Biochemist: The target is an HMA domain-containing protein from Pentapetalae, with this sequence: MANVVELKVGLHCDECIKKILRAIKKIEDIETYDIDKQLSKVTVTGNVTTEEVIKVIHKVGKQASNWGQQEPSADNCYSYSV

The starting binder is an antibody Fv: VH: QVQLVQSGAEVKKPGSSVKVSCKASGGSLSRLFISWVRQAPGQGLEWMGWIFALLGSTNYAQKFQGRVIITADESSNTAYMELNSLKSEDTAVYYCAKLLQYNMGIRLILEDDDGDIWGQGTMVTVSS VL: DIVLTQTPLSLPVSLGDQASISCRSSQSVVFSNGDTYLHWYLQKPGQSPKLLIYKVSNRASGVPDRFSGSGSGTDFTLKISRVEAEDLGVYFCSQLDGSDTITFGAGTKLELK

Co-folded model of the target and the binder:
Amino acid sequence: MANVVELKVGLHCDECIKKILRAIKKIEDIETYDIDKQLSKVTVTGNVTTEEVIKVIHKVGKQASNWGQQEPSADNCYSYSV
Amino acid sequence: QVQLVQSGAEVKKPGSSVKVSCKASGGSLSRLFISWVRQAPGQGLEWMGWIFALLGSTNYAQKFQGRVIITADESSNTAYMELNSLKSEDTAVYYCAKLLQYNMGIRLILEDDDGDIWGQGTMVTVSS
Amino acid sequence: DIVLTQTPLSLPVSLGDQASISCRSSQSVVFSNGDTYLHWYLQKPGQSPKLLIYKVSNRASGVPDRFSGSGSGTDFTLKISRVEAEDLGVYFCSQLDGSDTITFGAGTKLELK
């Protein structure tokens, strides 16, 4: 069964992008990859689950969460805005 | 506004090799899939392979597997295609091209770029 | 490997005519995201190819709306509603297969009668 997995992942530099791509490429059942640096969004399609993709991203030292889940305690702009 | 500029025409003997260069300007090559496509005189287009320099990964058409080597040098912002064991039927114009990223089942939205970009072509003539 | 069969191989027209070019794939390839990576290119005399239509029906930037693409499964069509002189050249379809390889059709030459 093909699924669409959408994740929020830090994609600040080429090394971050390289790590993410290498991690998700290890999952043979992924068919398409959509990496959006501006949105910090990774979308993959294939016979995979969100948990499988998050697990491989965690193995390379990167944090990943479901797209659309907002962490109010983010350490950057929201902590210091206003 | 990335541009691809290729090396000049070459005349080669059968059995030799050719290495065509493809220099990118106006943007980094590293985040592009650079394909090589050839066109024999009066014939259609034939895809040879691609390189994605960021990962150092390549994929080759089966017809060229074992004869083609596609590389990229990020420091010079240049991709290369080397074709070995040349035969007269390898006489063609060789293009490098940045094709749409999702042409490969991968879409990288790293830069605001949604079109294709082709080099001007490099004529390689193989004659005895 | 996918084989793309274009018909006709030569299409003589008068300016202002409607033109229709067919591309038939030996296999239907639809990726898990629902997309089919079938594209159309135009190569004008003496020039490199240039993208015209991507993913079956989407016009590339700067392509006039007289160009349209359609199709599904294995049968795809490019139409030009009113041929202009600048539209003359060779049209190629291409398709990405599931092995991340690209195939081109043999081309259709659009030329004046």

Where is the site?

Structural biologist: Numbering sequentially along each chain, it spans the target's helical residues D14, I17, K18, L21, R22, K25, K37 and Q38, and a strand from E31 to D36. All structures and binding changes here are computed, with none confirmed by measurement. The starting antibody, our first baseline, cannot be placed reliably on the target.

Biochemist: How does binding shift, if at all, with heavy-chain R31L+G56R plus light-chain S32R?

Structural biologist: It is predicted to shift upward, making this the baseline. In CDR-H1, L31 lies against the target's D14, I17 and K18, while neither new arginine makes a lasting contact. Leucine plausibly suits I17 and avoids repelling K18, though no substitution is isolated.

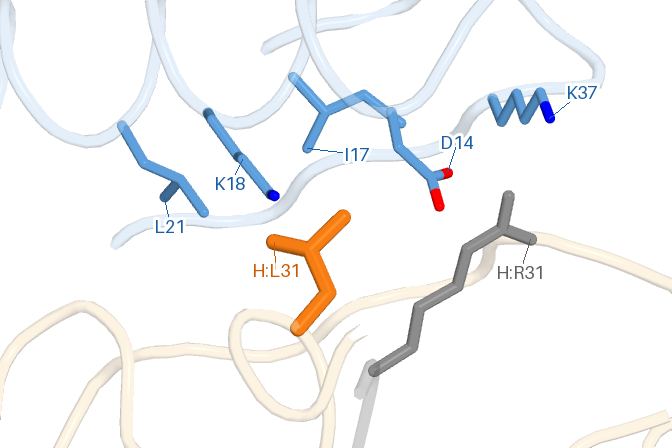
Heavy-chain R31L near the target's D14, I17 and K18, with the old side chain gray, the new one orange and target residues blue. These views use one predicted model apiece and draw its polar contacts as dashes; some don't hold up in repeat predictions, and the text doesn't count them.

Biochemist: Does heavy-chain L31G+Y102F+L108F damage predicted binding?

Structural biologist: It does; predicted binding suffers badly, and the pose becomes uncertain. Glycine removes the side chain covering the target's I17, and phenylalanine may crowd L21 and I35, where L108 of CDR-H3 sits. Y102 only grazes the target's T32 in the baseline.

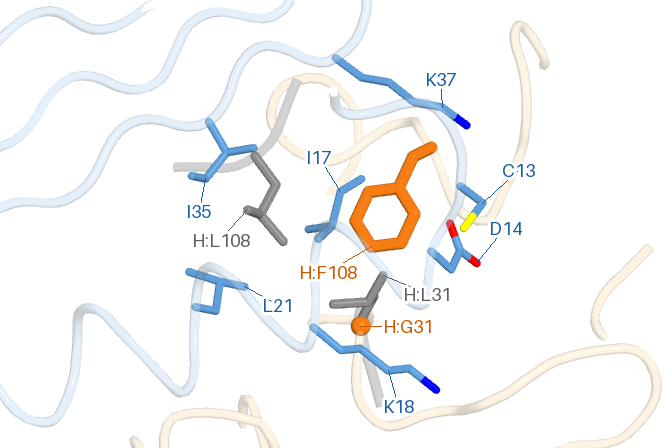
Heavy-chain L108F and L31G laid onto the baseline pose, near the target's I17, L21 and I35.

Biochemist: Is weaker binding predicted for heavy-chain L31Y+L55Y+Y102L?

Structural biologist: Yes, weaker binding is predicted, with no dependable pose. Tyrosines replace the leucines against the target's I17 and, in CDR-H2, K25. The rings may be too bulky, but Y102L could also contribute.

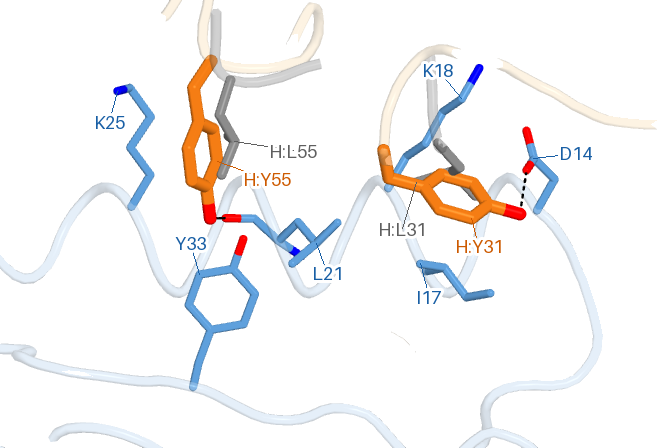
Heavy-chain L31Y and L55Y near the target's I17, K18 and K25.

Biochemist: Would heavy-chain E111N be worth keeping?

Structural biologist: Not especially; computed binding barely changes, so the baseline stays. This CDR-H3 position trades a salt bridge with the target's K37 for a hydrogen bond and packing with Q38. Heavy-chain L55 also reaches the target's L21 and Y33, so the gains may offset the loss.

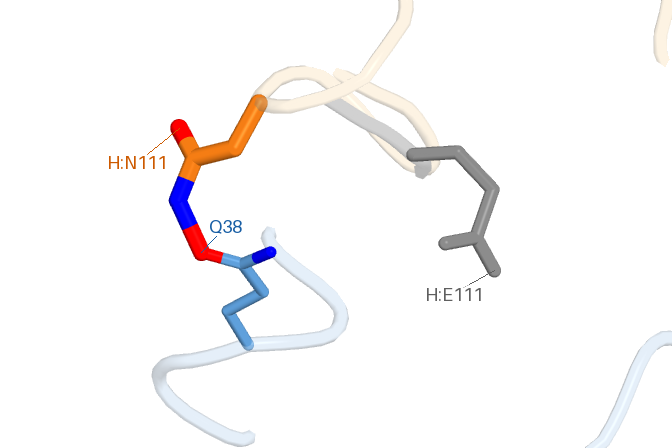
Heavy-chain E111N near the target's Q38, with the old binder laid onto the new pose.

Biochemist: Briefly, what does heavy-chain L31Y+G105Y do?

Structural biologist: It erodes predicted binding and leaves the placement uncertain. G105 forms a backbone hydrogen bond with the target's Y33, and a large side chain might disturb that pairing. But L31Y appears in both weakened tyrosine variants, so it could be responsible.

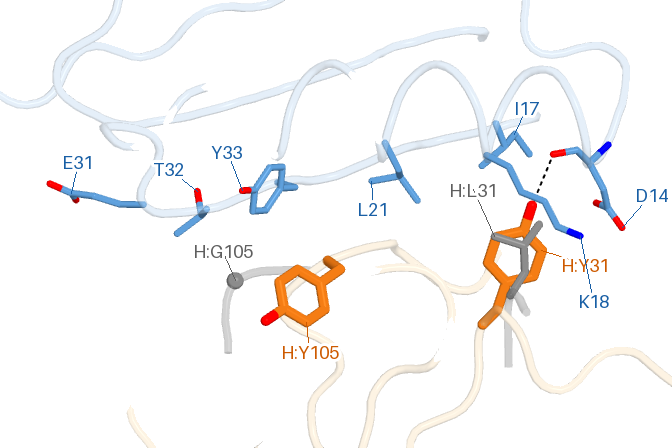
Heavy-chain L31Y and G105Y near the target's I17, K18, T32 and Y33.

Biochemist: Might heavy-chain E111L be expected to bind more poorly?

Structural biologist: No; modelled binding is similar, and the baseline stands. Leucine loses the bridge to the target's K37 and finds no stable partner. The pose moves, costing heavy-chain G105 its bond to Y33 and I109 its contact with D36. Together with E111N, this suggests the bridge is dispensable.

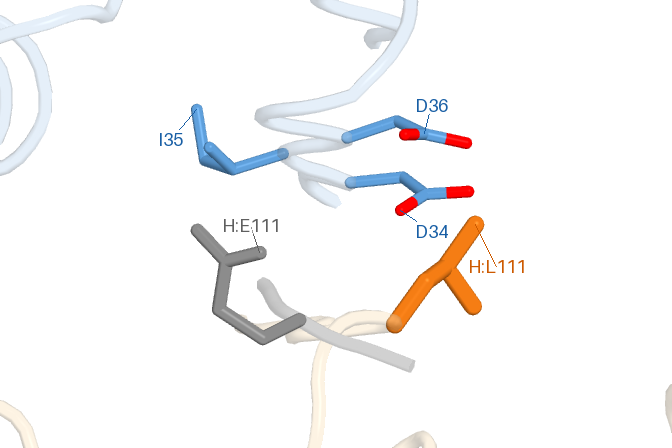
Heavy-chain E111L near the target's D34, I35 and D36, with the old binder laid onto the new pose.

Biochemist: Which way does heavy-chain I109L move binding?

Structural biologist: Neither way in the prediction, so I109 stays. Both residues make backbone hydrogen bonds with the target's I35 and K37 and rest against D36. Backbone bonding can survive such a conservative swap. Heavy-chain L55 gains contact with the target's L21 and a backbone bond to K25, without evident benefit.

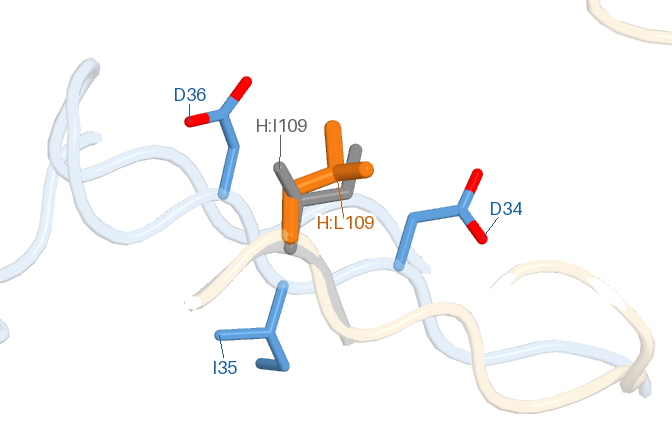
Heavy-chain I109L beside the target's D34, I35 and D36.

Biochemist: Is heavy-chain L54K expected to harm binding?

Structural biologist: Yes; predicted binding drops steeply, and no reliable pose remains. L54, in CDR-H2, nestles among the target's K18, L21 and R22. Leucine can cover L21 and the hydrocarbon stems of the basic residues, whereas lysine probably forces a positive charge between two others.

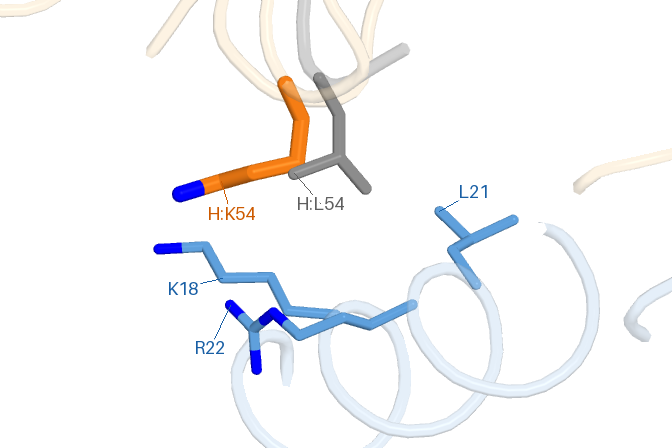
Heavy-chain L54K among the target's K18, L21 and R22.

Biochemist: Should we anticipate a loss with heavy-chain L108H?

Structural biologist: No, comparable binding is predicted, and the baseline is unchanged. Leucine covers the target's L21 and I35, while histidine only brushes I35 and K37. Heavy-chain R107 loses its backbone bond to Y33 and its packing against D34, and I109 its bond to I35. The contacts don't explain this tolerance.

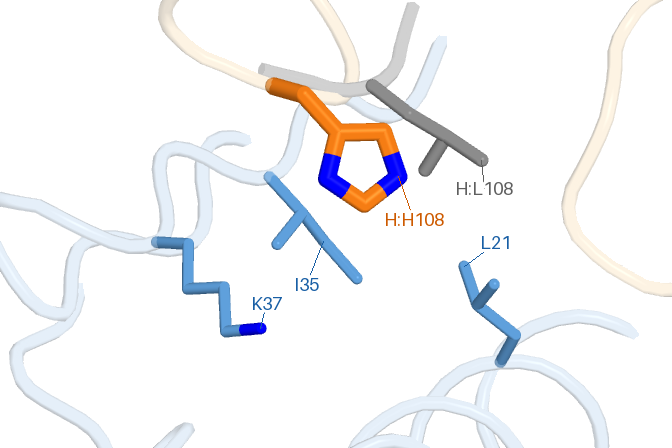
Heavy-chain L108H near the target's L21, I35 and K37.

Biochemist: Is heavy-chain F52Y+I109A+D112T worth adopting?

Structural biologist: No, computed binding declines, and the pose is unresolved. F52, in CDR-H2, meets the target's L21, where an added hydroxyl may fit poorly. Alanine offers less surface to the target's D36, and D112 only skims Q38 beforehand. Their effects can't be separated.

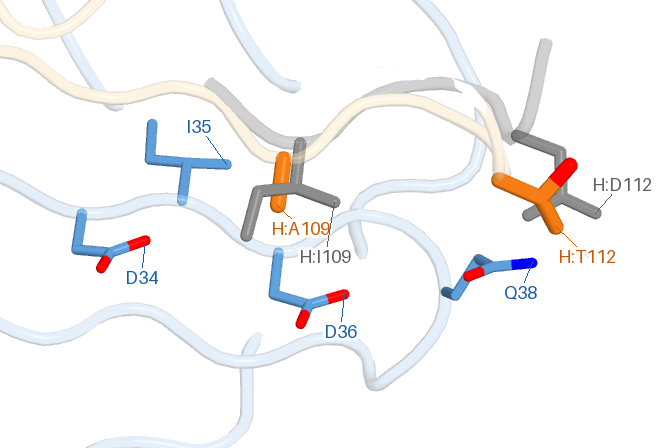
Heavy-chain I109A and D112T near the target's I35, D36 and Q38.

Biochemist: What is the effect of heavy-chain S30D+L31K?

Structural biologist: It sharply weakens predicted binding, leaving no trustworthy pose. Aspartate might seem suited to the target's K18, which S30 lightly touches. But lysine puts a charge beside the target's I17 and K18, as the starting arginine would, and that may outweigh any attraction.

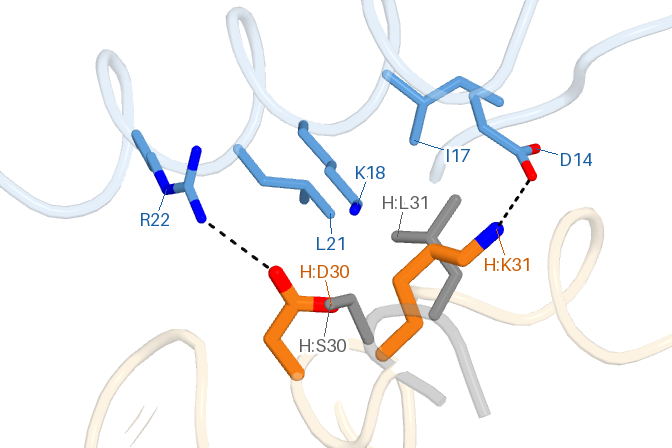
Heavy-chain L31K and S30D near the target's D14, I17 and K18.

Biochemist: Would you expect poorer binding from heavy-chain L31N+L108P?

Structural biologist: Yes, much poorer binding is expected, without a settled pose. Asparagine is a polar partner for the target's I17, and proline may distort the CDR-H3 stretch that pairs with the target strand. Every variant replacing L31 fares worse, although each carries other substitutions.

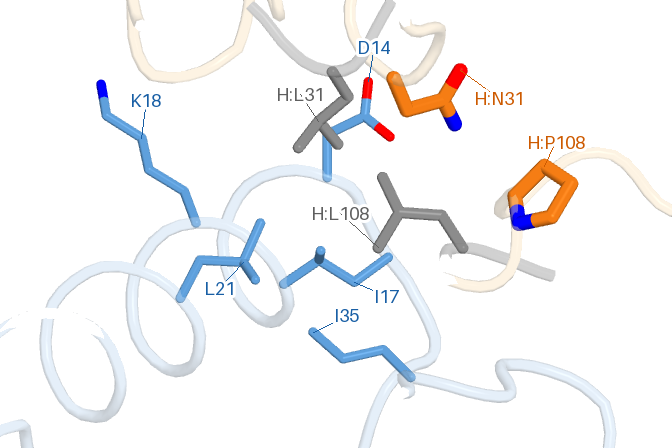
Heavy-chain L31N and L108P near the target's I17, L21 and I35.

Biochemist: Does binding shift with heavy-chain L100D+D113E?

Structural biologist: It shifts strongly upward in the prediction, giving a new baseline. Neither CDR-H3 position holds a target contact before or after. Elsewhere, heavy-chain S28 meets the target's D14, S30 hydrogen-bonds to K18, and Y102 to D34. Heavy-chain R107 loses its packing and salt bridge with D34, and E111 its bridge to K37. I infer an indirect effect, perhaps on loop shape, from either or both substitutions.

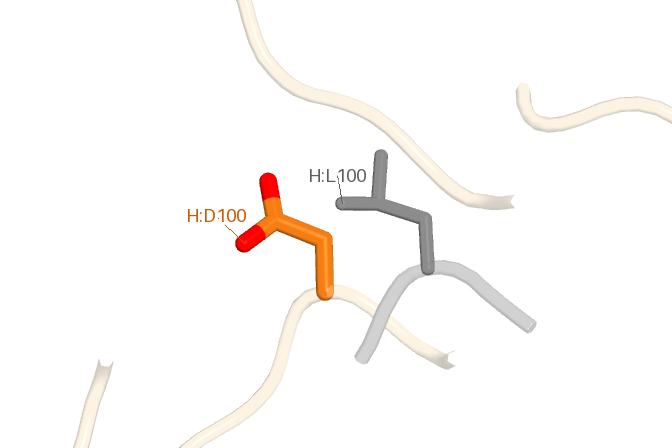
Heavy-chain L100D, with no target residue close enough to draw.

Biochemist: Does heavy-chain N103L impair modelled binding?

Structural biologist: It doesn't; predicted binding improves, and this becomes the baseline. Neither residue at this CDR-H3 position engages the target steadily, and heavy-chain I106 loses contact with the target's K25. Leucine might stabilize the loop, but the contacts offer no explanation.

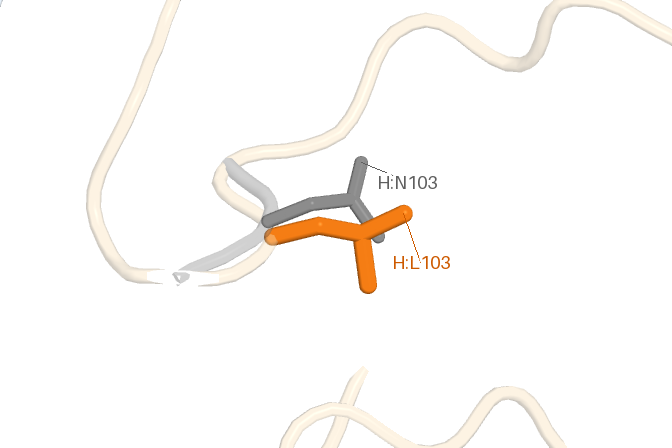
Heavy-chain N103L, with no target residue near enough to show.

Biochemist: Is heavy-chain Y102K+M104N+I109V predicted to bind less well?

Structural biologist: Yes, far weaker binding is predicted. Y102 hydrogen-bonds to and rests against the target's D34, whereas lysine makes no lasting contact despite its complementary charge. Position 104 stays marginal near the target's K25, V109 keeps the backbone bonds, and heavy-chain R107 regains its bridge to D34. Losing the tyrosine is the likeliest cause, though it isn't isolated.

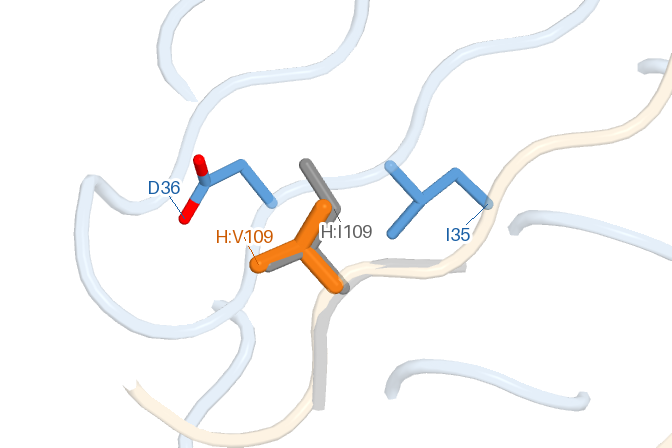
Heavy-chain I109V beside the target's I35 and D36.

Biochemist: Would you keep heavy-chain L54Q+I106F plus light-chain F31N?

Structural biologist: No, modelled binding declines greatly. Q54 retains the target's K18 but loses L21 and R22. F106 adds K25 to its contacts with the target's L21 and Y33, and light-chain position 31 has no regular partner either way. Taken with L54K, this suggests that position 54 needs a nonpolar side chain.

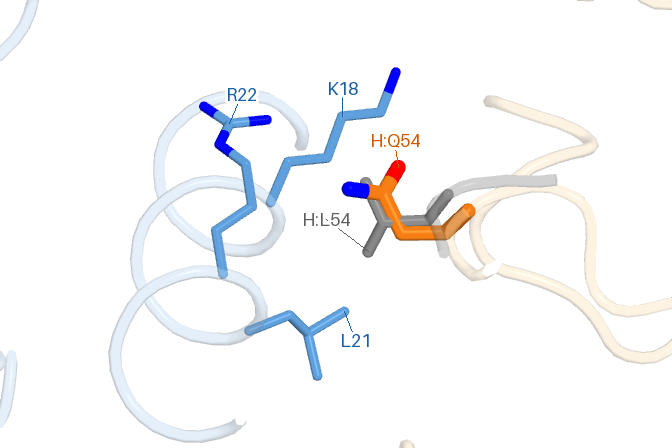
Heavy-chain L54Q near the target's K18, L21 and R22.

Biochemist: How does heavy-chain I106L change binding?

Structural biologist: It erodes predicted binding. Both isomers sit against the target's L21 and Y33, and heavy-chain Y102 even gains contact with T32, so the contacts don't account for it. Isoleucine's branching near the backbone may fit better or favor an extended strand.

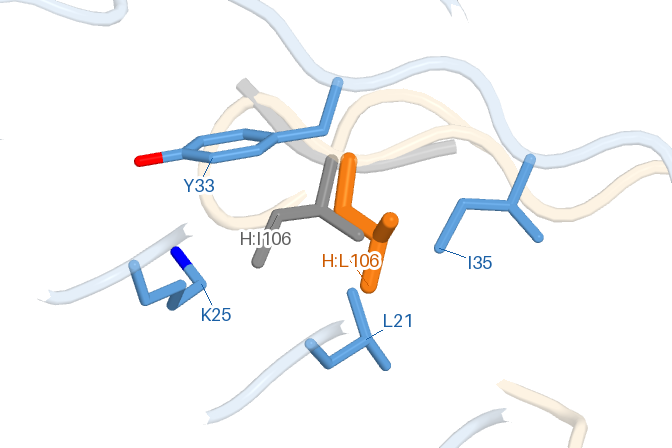
Heavy-chain I106L near the target's L21, K25, Y33 and I35.

Biochemist: Might heavy-chain L55F+G105H+D112Q be expected to bind more poorly?

Structural biologist: Yes, poorer binding is expected. F55 adds the target's L21 to its K25 contact. H105 keeps the bond to Y33, lies against E31 and T32, and hydrogen-bonds to E31's backbone. Heavy-chain R107 bridges to D34 and L110 reaches I17. However, Q112 lets go of the target's Q38, and heavy-chain S30, F52 and Y102 lose their respective bond to K18, contact with L21 and bond to D34. The new contacts apparently don't repay those losses.

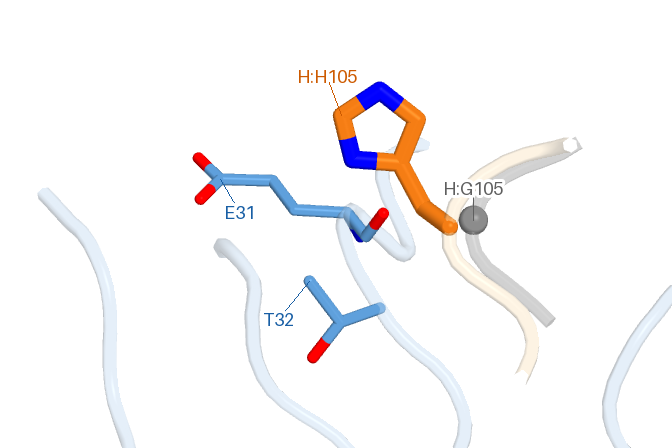
Heavy-chain G105H beside the target's E31 and T32.

Biochemist: Which design comes out best overall?

Structural biologist: The one with heavy-chain R31L+G56R+L100D+N103L+D113E and light-chain S32R. It has a confidently modelled interface and far better predicted binding than the start. Its sequence is: VH: QVQLVQSGAEVKKPGSSVKVSCKASGGSLSLLFISWVRQAPGQGLEWMGWIFALLRSTNYAQKFQGRVIITADESSNTAYMELNSLKSEDTAVYYCAKLDQYLMGIRLILEDEDGDIWGQGTMVTVSS VL: DIVLTQTPLSLPVSLGDQASISCRSSQSVVFRNGDTYLHWYLQKPGQSPKLLIYKVSNRASGVPDRFSGSGSGTDFTLKISRVEAEDLGVYFCSQLDGSDTITFGAGTKLELK

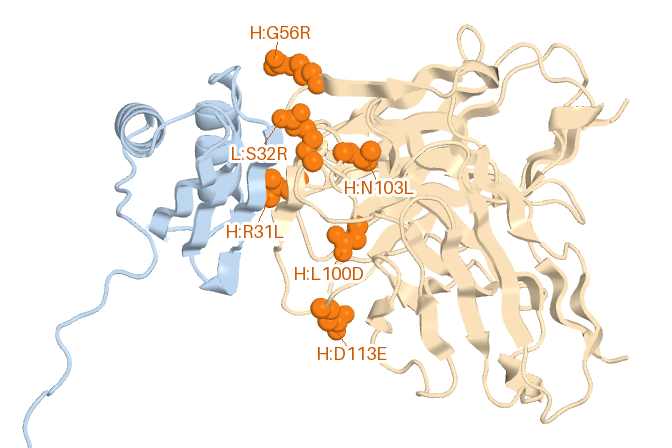
The final complex, with the target pale blue, the binder pale orange and side chains that differ from the start as orange spheres.

Biochemist: So what does this target want from a binder?

Structural biologist: The predictions favor nonpolar cover for its helix and backbone pairing with its strand. On the helix, heavy-chain L31 covers the target's D14, I17 and K18, L54 sits among K18, L21 and R22, F52 meets L21, and L55 meets K25. Small polar heavy-chain S28 and S30 hydrogen-bond to K18, and S28 also to D14.

Along the strand, heavy-chain G105, R107 and I109 bond to the backbone of the target's Y33, I35 and K37. Heavy-chain I106 and L108 reach across to L21, with isoleucine preferred over leucine at 106, while 108 tolerates histidine. At the edges, heavy-chain Y102 bonds to the target's D34, D112 rests against Q38, and light-chain R32 forms a salt bridge with E31. The models also favor heavy-chain D100 with E113, and L103, apparently indirectly.

Avoid lysine at heavy-chain 54. On the evidence of combined substitutions, be wary of glutamine there too, of replacing heavy-chain L31 or Y102, and of large rings at 105 or proline at 108. Salt bridges to the target's D34 and K37 appear optional, and extra contacts alone don't ensure better predicted binding.